The target is acetolactate synthase from Mucilaginibacter, possibly a single domain of it, and the binder is a 79-residue minibinder.

Target sequence: MKKPATSENQFIFSIHAEDKKGLIGQLLMHFNRSSYDVQSLNVARTDISDLVLITLEACVPEAVIEPFRHKLQKIVEVYAVNFCPANDGLRKVGFYRLAKPALDARLWELMNKFGATLSSIAEHSLVISKTGSDKDLAELYALLEGPHLLGFCKSGLIREESLVPFDAL

Starting binder sequence: SRRRTPEEKAEFKAYLEAKERGFRARLAEQGISPDSERGREYARQHQQMQQFRLAIFLLGRDEVFEEAEPAFEPFLDMR

Folding the sequences together gives this model.
Amino acid sequence: MKKPATSENQFIFSIHAEDKKGLIGQLLMHFNRSSYDVQSLNVARTDISDLVLITLEACVPEAVIEPFRHKLQKIVEVYAVNFCPANDGLRKVGFYRLAKPALDARLWELMNKFGATLSSIAEHSLVISKTGSDKDLAELYALLEGPHLLGFCKSGLIREESLVPFDAL
Amino acid sequence: SRRRTPEEKAEFKAYLEAKERGFRARLAEQGISPDSERGREYARQHQQMQQFRLAIFLLGRDEVFEEAEPAFEPFLDMR
């Protein structure tokens, strides 16, 4: 479980770019060369042909974030780079793999309380999923943690506020 | 893992169908339209309950059915 980042260092970048080979590697190289910790990355196609939305959660010192944004915008394929301070608004999907003995009435009550749903059933385990912030996912993790929690992973979702209106392009 | 006979599968299917009928009857008794926002919310919760029952069956955790059924009831509480 990770502590929430402070607003001075934790940012969500929303990057609209042309879908070209090597772009993601190029973007990550800029973060890596500056030693800015990248905590999540999501690439999603938009409704506009050849336009992708890249959502990236990273630790960048507030004093240098504007110069860094401009640096990213100089990449030929990048149309726009926006950022906002991180908060509980970035939603992710967490998956919790549970051993067979965890399947009981307590699990049902936890799933209902935290809005988790059954994702899959395997021969000796099941997977439940939950959408929420890192804090929301960590809260459920803490209650499931134990010998029957076989695995956990999470992925990011794009923010709705990052969508570019069609008439703005 | 526990293997299920064809008879056990048929019996479980009938169990799920009975729960489905009971759910629909409770909605009707409480005057909740299945097409309303509230009715759709209850239907989603019911579907989750049915999937959880299926997980209990497929994973051979039959002892959990008795324990879990009272925990399912609060989802239809209108108060």

The binder meets the target with its second and third helices. From helix 2, Q48, M49 and F52 gather around the target's W108, with F52 also reaching L103, D104, L107 and M111. Further along, A55, I56, L58 and L59 cover a patch formed largely by the target's L103 and I121. From helix 3, R61 hydrogen-bonds to the target backbone at K100, P101 and L103, V64 rests against D104, and F72 meets W108.

All structures and binding effects here are computed rather than measured, and they may be mistaken. Each candidate carries substitutions in the binder and is compared with the parent sequence, the best design up to that point.

What does Q45L/A55V do to the starting design?

Prediction: The modelled interface deteriorates, and the candidate cannot be placed reliably on the target. In the parent, Q45 only grazes the target's W108, while A55 sits against L103 and I121. A branched valine may crowd that spot, but the loss of glutamine's polar group could also matter.

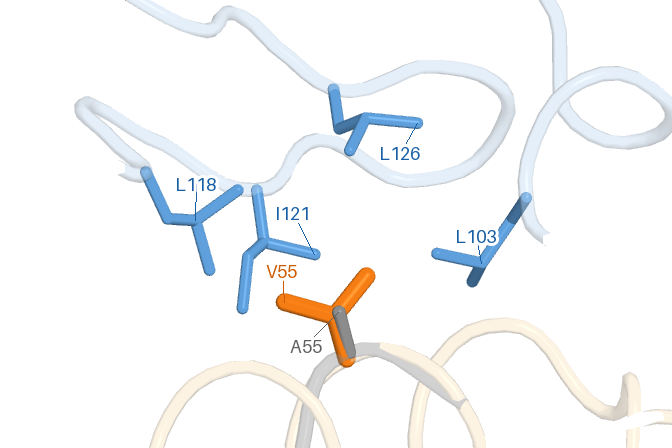
A55V laid onto the parent's pose near target L103, L118, I121 and L126, with the old side chain gray, the new one orange and target residues blue. Dashes in these pictures mark polar contacts in a single prediction; the text follows the consensus of the predictions, so the two can differ.

How does A55R/L58T fare?

Prediction: The effect is strongly negative, with no dependable binding arrangement. Both helix 2 positions normally touch the target's I121, and A55 also touches L103. Arginine brings bulk and charge to this greasy patch, while threonine offers less hydrocarbon than leucine. Either could be responsible.

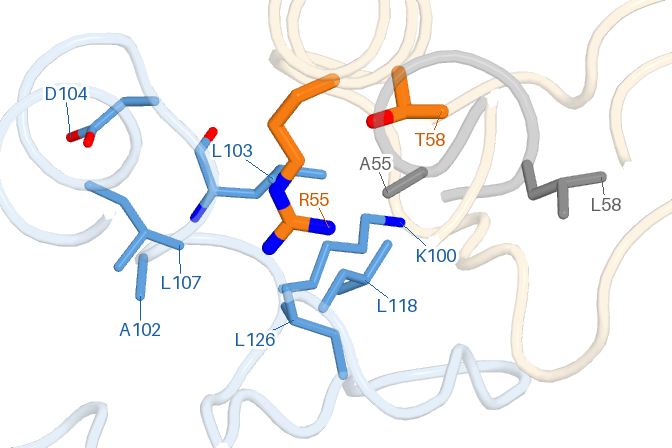
A55R/L58T laid onto the parent's pose, with target residues including L103, L107, L118 and L126.

What follows from L59Q/F72A?

Prediction: The modelled interface deteriorates sharply, leaving the binder's position uncertain. In the parent, L59 nestles among the target's K100, L103, I121 and H124 to L126, and F72 lies against W108. Making one polar and removing the other's ring probably weakens separate hydrophobic contacts at once.

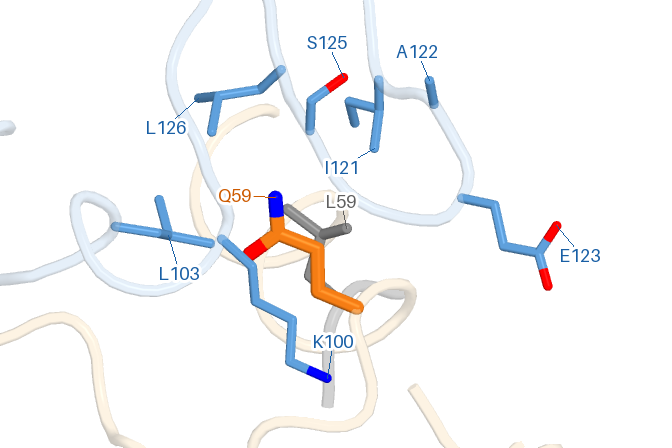
L59Q laid onto the parent's pose, with target residues including K100, L103, I121 and L126.

What happens with A68V, in helix 3?

Prediction: The modelled interface improves. Alanine only brushes the target's A105, whereas valine rests against both D104 and A105. Its extra methyl groups seem to fill spare room, outweighing a lost side contact between the binder's R61 and the target's K100. A68V is carried forward.

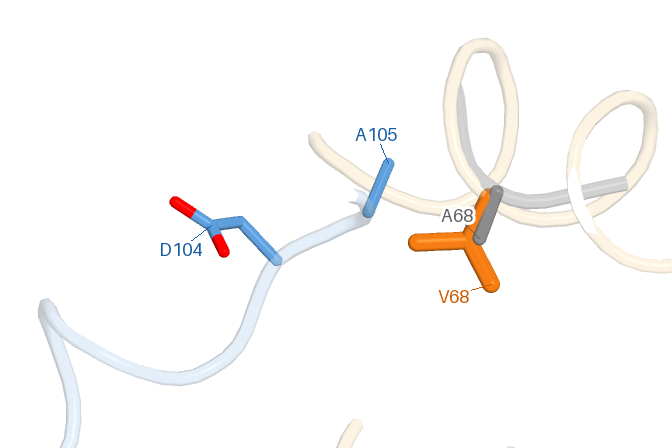
A68V beside target D104 and A105.

What is the effect of G22E, in helix 1?

Prediction: It is essentially neutral. Neither residue has a lasting contact with the target. Elsewhere, the binder's E67 gains a hydrogen bond to the backbone of the target's A105 but also approaches the similarly charged D104, and these changes may offset each other. The parent sequence stays.

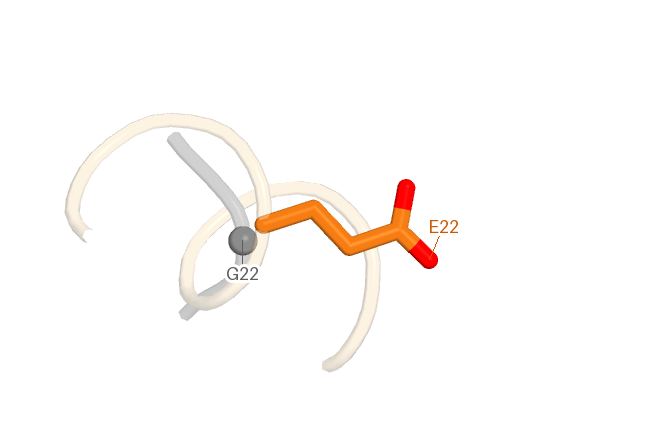
G22E, with no target residue close enough to be drawn.

How does M49A/F72M compare with the parent?

Prediction: The modelled interface holds about level. Both new side chains still touch the target's W108, and the backbone of the binder's A71 gains a hydrogen bond to it. Meanwhile the binder's F75 loses the contacts it has in the parent with W108 and N112. This looks like an even trade, and the pair is not kept.

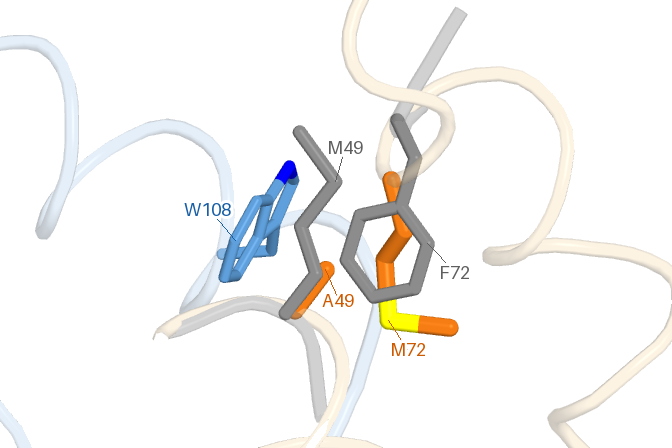
M49A/F72M around target W108.

What comes of E20D/A43V?

Prediction: The effect is positive. Neither position, in helices 1 and 2 respectively, steadily contacts the target before or after. The only new feature is the binder's E67 lying near the target's D104, a pairing of negative charges that would hardly help. The contacts do not explain this gain. Both substitutions join the parent sequence.

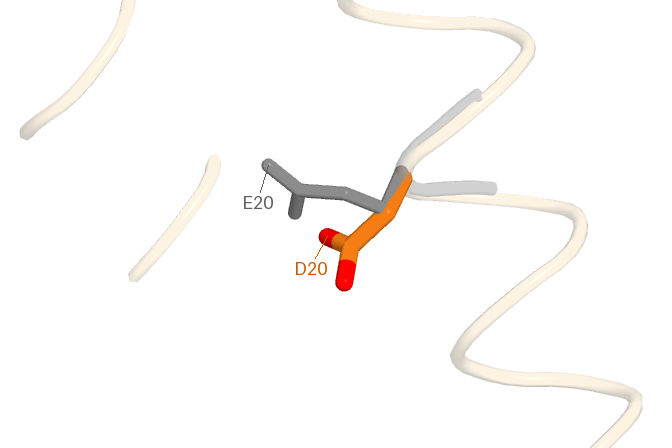
E20D, with no target residue near enough to appear.

What does F52N/F75Y do?

Prediction: The effect is heavily negative, and no trustworthy pose emerges. In the parent, F52 fits among the target's L103, D104, L107, W108 and M111, while F75, in helix 3, touches W108 and N112. Tyrosine preserves a ring, but asparagine is small and polar, so F52N is the likelier cause, though it is not tested alone.

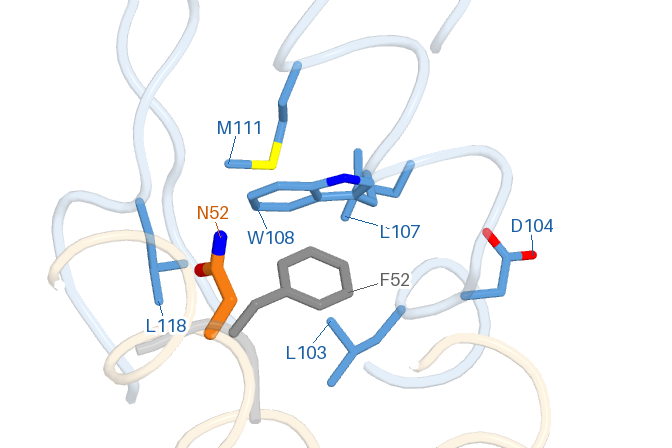
F52N laid onto the parent's pose, with target residues including L103, L107, W108 and M111.

What about M49Q/V68A?

Prediction: The modelled interface deteriorates greatly. Glutamine still touches the target's W108, but puts a polar amide where methionine offered a nonpolar surface. Alanine at 68 gives up D104 and only skims A105. The binder's V64 picks up contact with D104 and its E67 moves away from that charge, evidently without compensating. The result fits the earlier benefit of valine, though M49Q may share the blame.

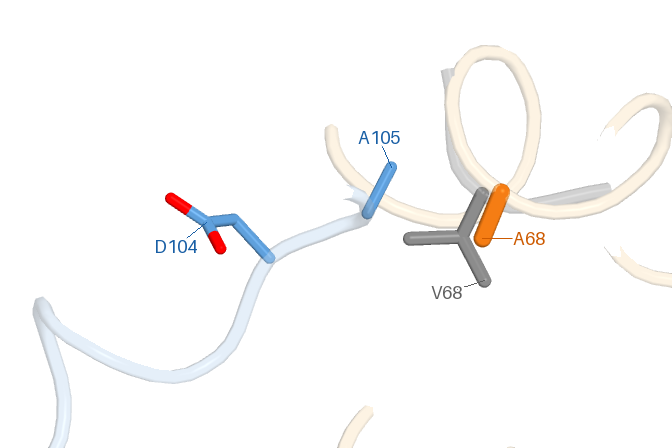
V68A next to target D104 and A105.

How does the design respond to Q51L/F75Y?

Prediction: The modelled interface improves. Y75 keeps the ring's contacts with the target's W108 and N112 and adds a hydrogen bond to E109, whose carboxylate suits a hydroxyl partner. In helix 2, L51 touches the target's L118 and I121 as lightly as glutamine did. The new bond is a plausible explanation, but leucine's greater hydrophobicity and helix preference could contribute. Both are carried forward.

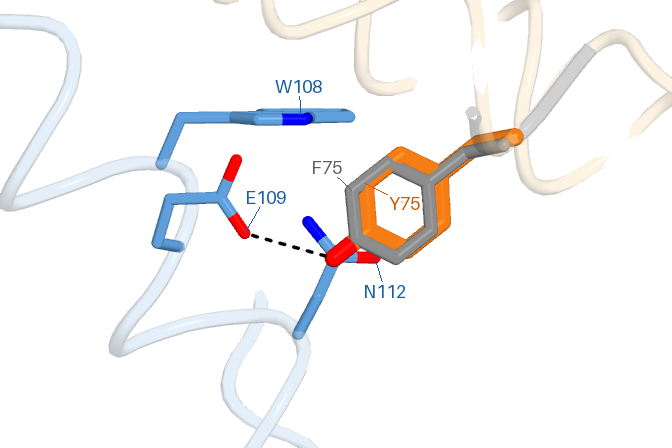
F75Y with target W108, E109 and N112.

What results from R44A/M49A?

Prediction: The effect is negative. Position 44, in helix 2, has no stable target contact either way, and A49 still reaches the target's W108. However, the binder's Q45 loses the contact with W108 and the hydrogen bond to N112 that it makes in the parent. R61 gains contact with the target's L103 and E67 leaves D104, which suggests a shift in seating. Since M49A was tolerated alongside F72M, its cost may depend on its surroundings.

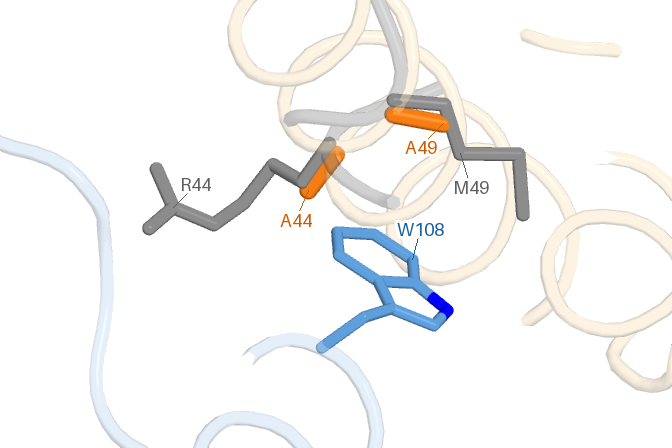
R44A/M49A in the region of target W108.

And M49A/L76F?

Prediction: Here the modelled interface deteriorates severely. A49 keeps touching the target's W108, and position 76, in helix 3, stays clear of the target. The binder's Q45 again lets go of W108 and N112, and F52 loses D104, although R61 gains L103. The larger ring at 76 might disturb the binder's own packing, but its effect cannot be separated from that of M49A.

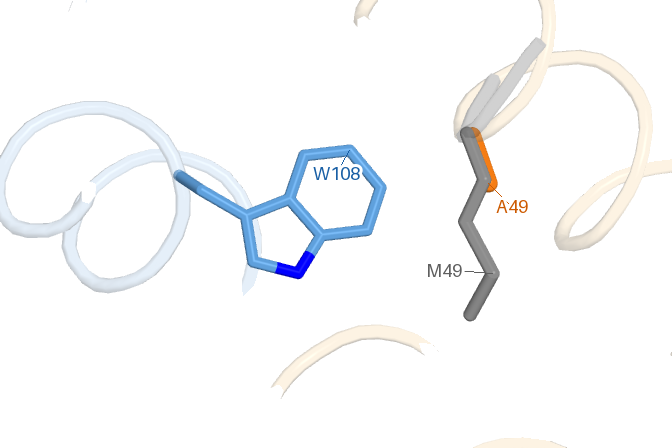
M49A beside target W108.

Where does L54N/F72I lead?

Prediction: The effect is strongly negative. L54, in helix 2, lies against the target's I121, which asparagine scarcely reaches. I72 still meets W108, but without an aromatic face. The binder's L59 gains contact with I121, while Q45 loses W108 and N112 and F52 loses D104. Poorer hydrophobic cover at either site could explain this, as could asparagine's weak preference for helices.

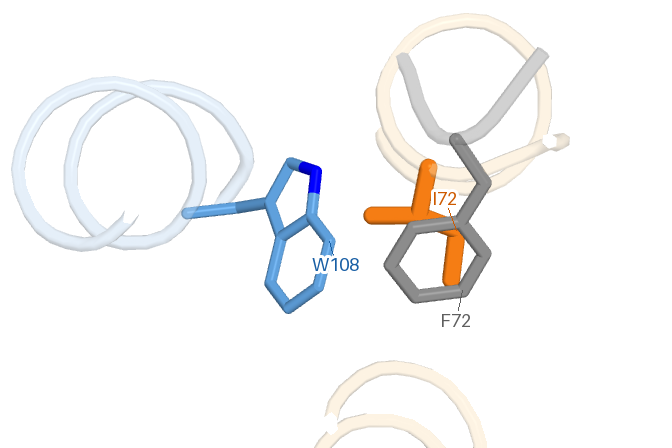
F72I against target W108.

What does F52Y do on its own?

Prediction: The modelled interface deteriorates. Tyrosine retains contact with the target's L103, L107, W108 and M111, and trades packing against D104 for hydrogen bonds to the backbone of D104 and W108. Those bonds apparently do not repay the cost of fitting a hydroxyl into a largely hydrophobic pocket. Added hydrogen bonds do not guarantee a better design.

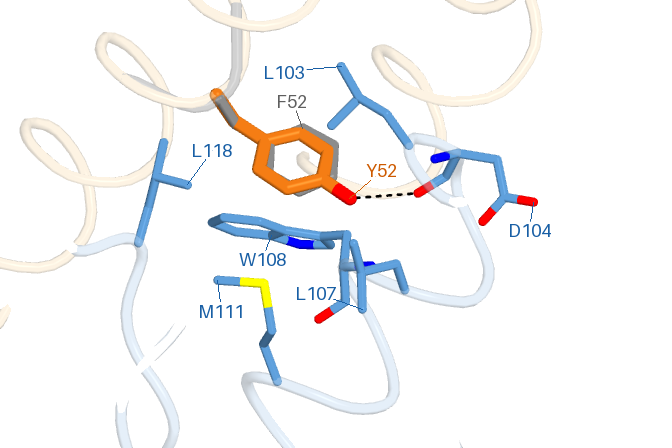
F52Y among target L103, D104, L107, W108, M111 and L118.

What is the effect of R3E?

Prediction: There is no appreciable change. Position 3 lies in a loop at the binder's N-terminus, and neither side chain engages the target, which probably explains why reversing the charge matters so little. The parent sequence is retained.

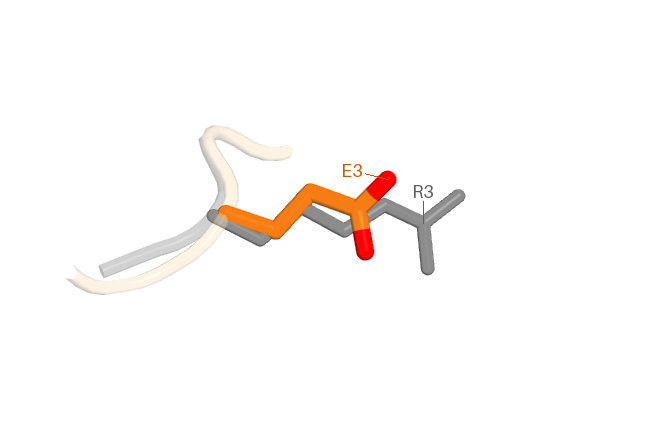
R3E, with no target residue within drawing distance.

How does K9R fare?

Prediction: The modelled interface is about the same. This helix 1 substitution preserves a positive charge at a position with no regular target contact before or after. It is not carried forward.

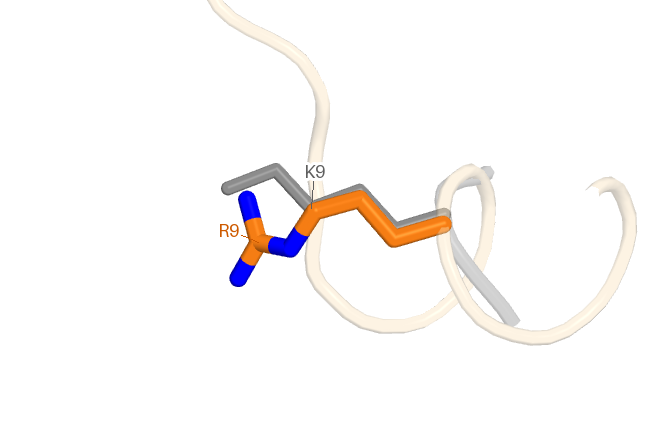
K9R, with no target residue close enough to show.

What happens with Q48N?

Prediction: The effect is markedly negative. In the parent, Q48 touches the target's W108 and T117 and hydrogen-bonds to the backbone of L118. Asparagine keeps only the W108 contact, and the binder's Q45 slips off W108 too. The amide is the same but the chain is one carbon shorter, so reach appears to be what matters.

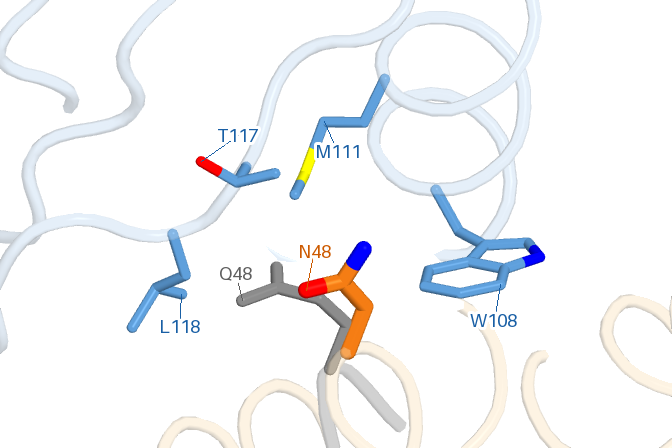
Q48N near target W108, M111, T117 and L118.

The best design overall comes from the Q51L/F75Y candidate and carries E20D/A43V/Q51L/A68V/F75Y relative to the start. Its predicted interface is far better than the starting one and is modelled with confidence.

Final binder sequence: SRRRTPEEKAEFKAYLEAKDRGFRARLAEQGISPDSERGREYVRQHQQMQLFRLAIFLLGRDEVFEEVEPAFEPYLDMR

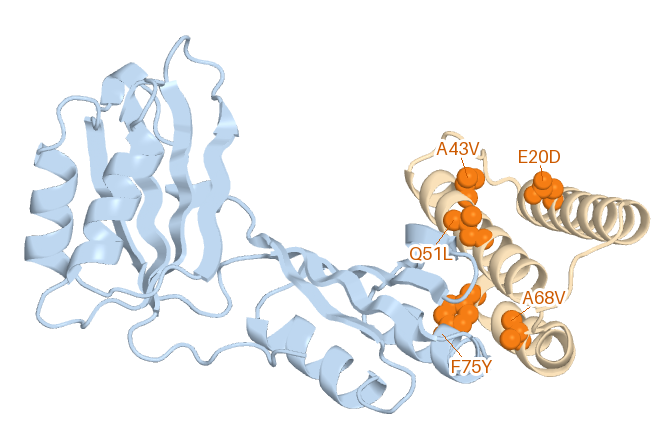
The whole final complex, with the target pale blue, the binder pale orange and the side chains that differ from the start as orange spheres.

The predictions favor a binder that surrounds the target's W108 and covers the hydrophobic patch at L103 and I121. At the center, binder position 52 does best with phenylalanine, and even an added hydroxyl is unfavorable. M49 and F72 flank W108, though alanine and methionine, respectively, are tolerated there as a pair. Over L103 and I121, the favored designs keep a small A55 and nonpolar L54, I56, L58 and L59, with the caveat that I56 is never varied and the others change only in pairs. Valine at 68 suits the space beside the target's D104 and A105.

Around that core, the predictions favor polar groups that reach a specific partner: Q48 to the target's L118 backbone, Q45 to N112, and Y75, adopted together with L51, to E109. R61, also never varied, bonds to the target backbone at K100, P101 and L103. They argue against shortening Q48, and suggest avoiding extra bulk at 55 and polar or charged side chains on the hydrophobic patch. Substitutions away from the interface are often neutral, but the unexplained predicted gain from E20D/A43V shows that they can matter.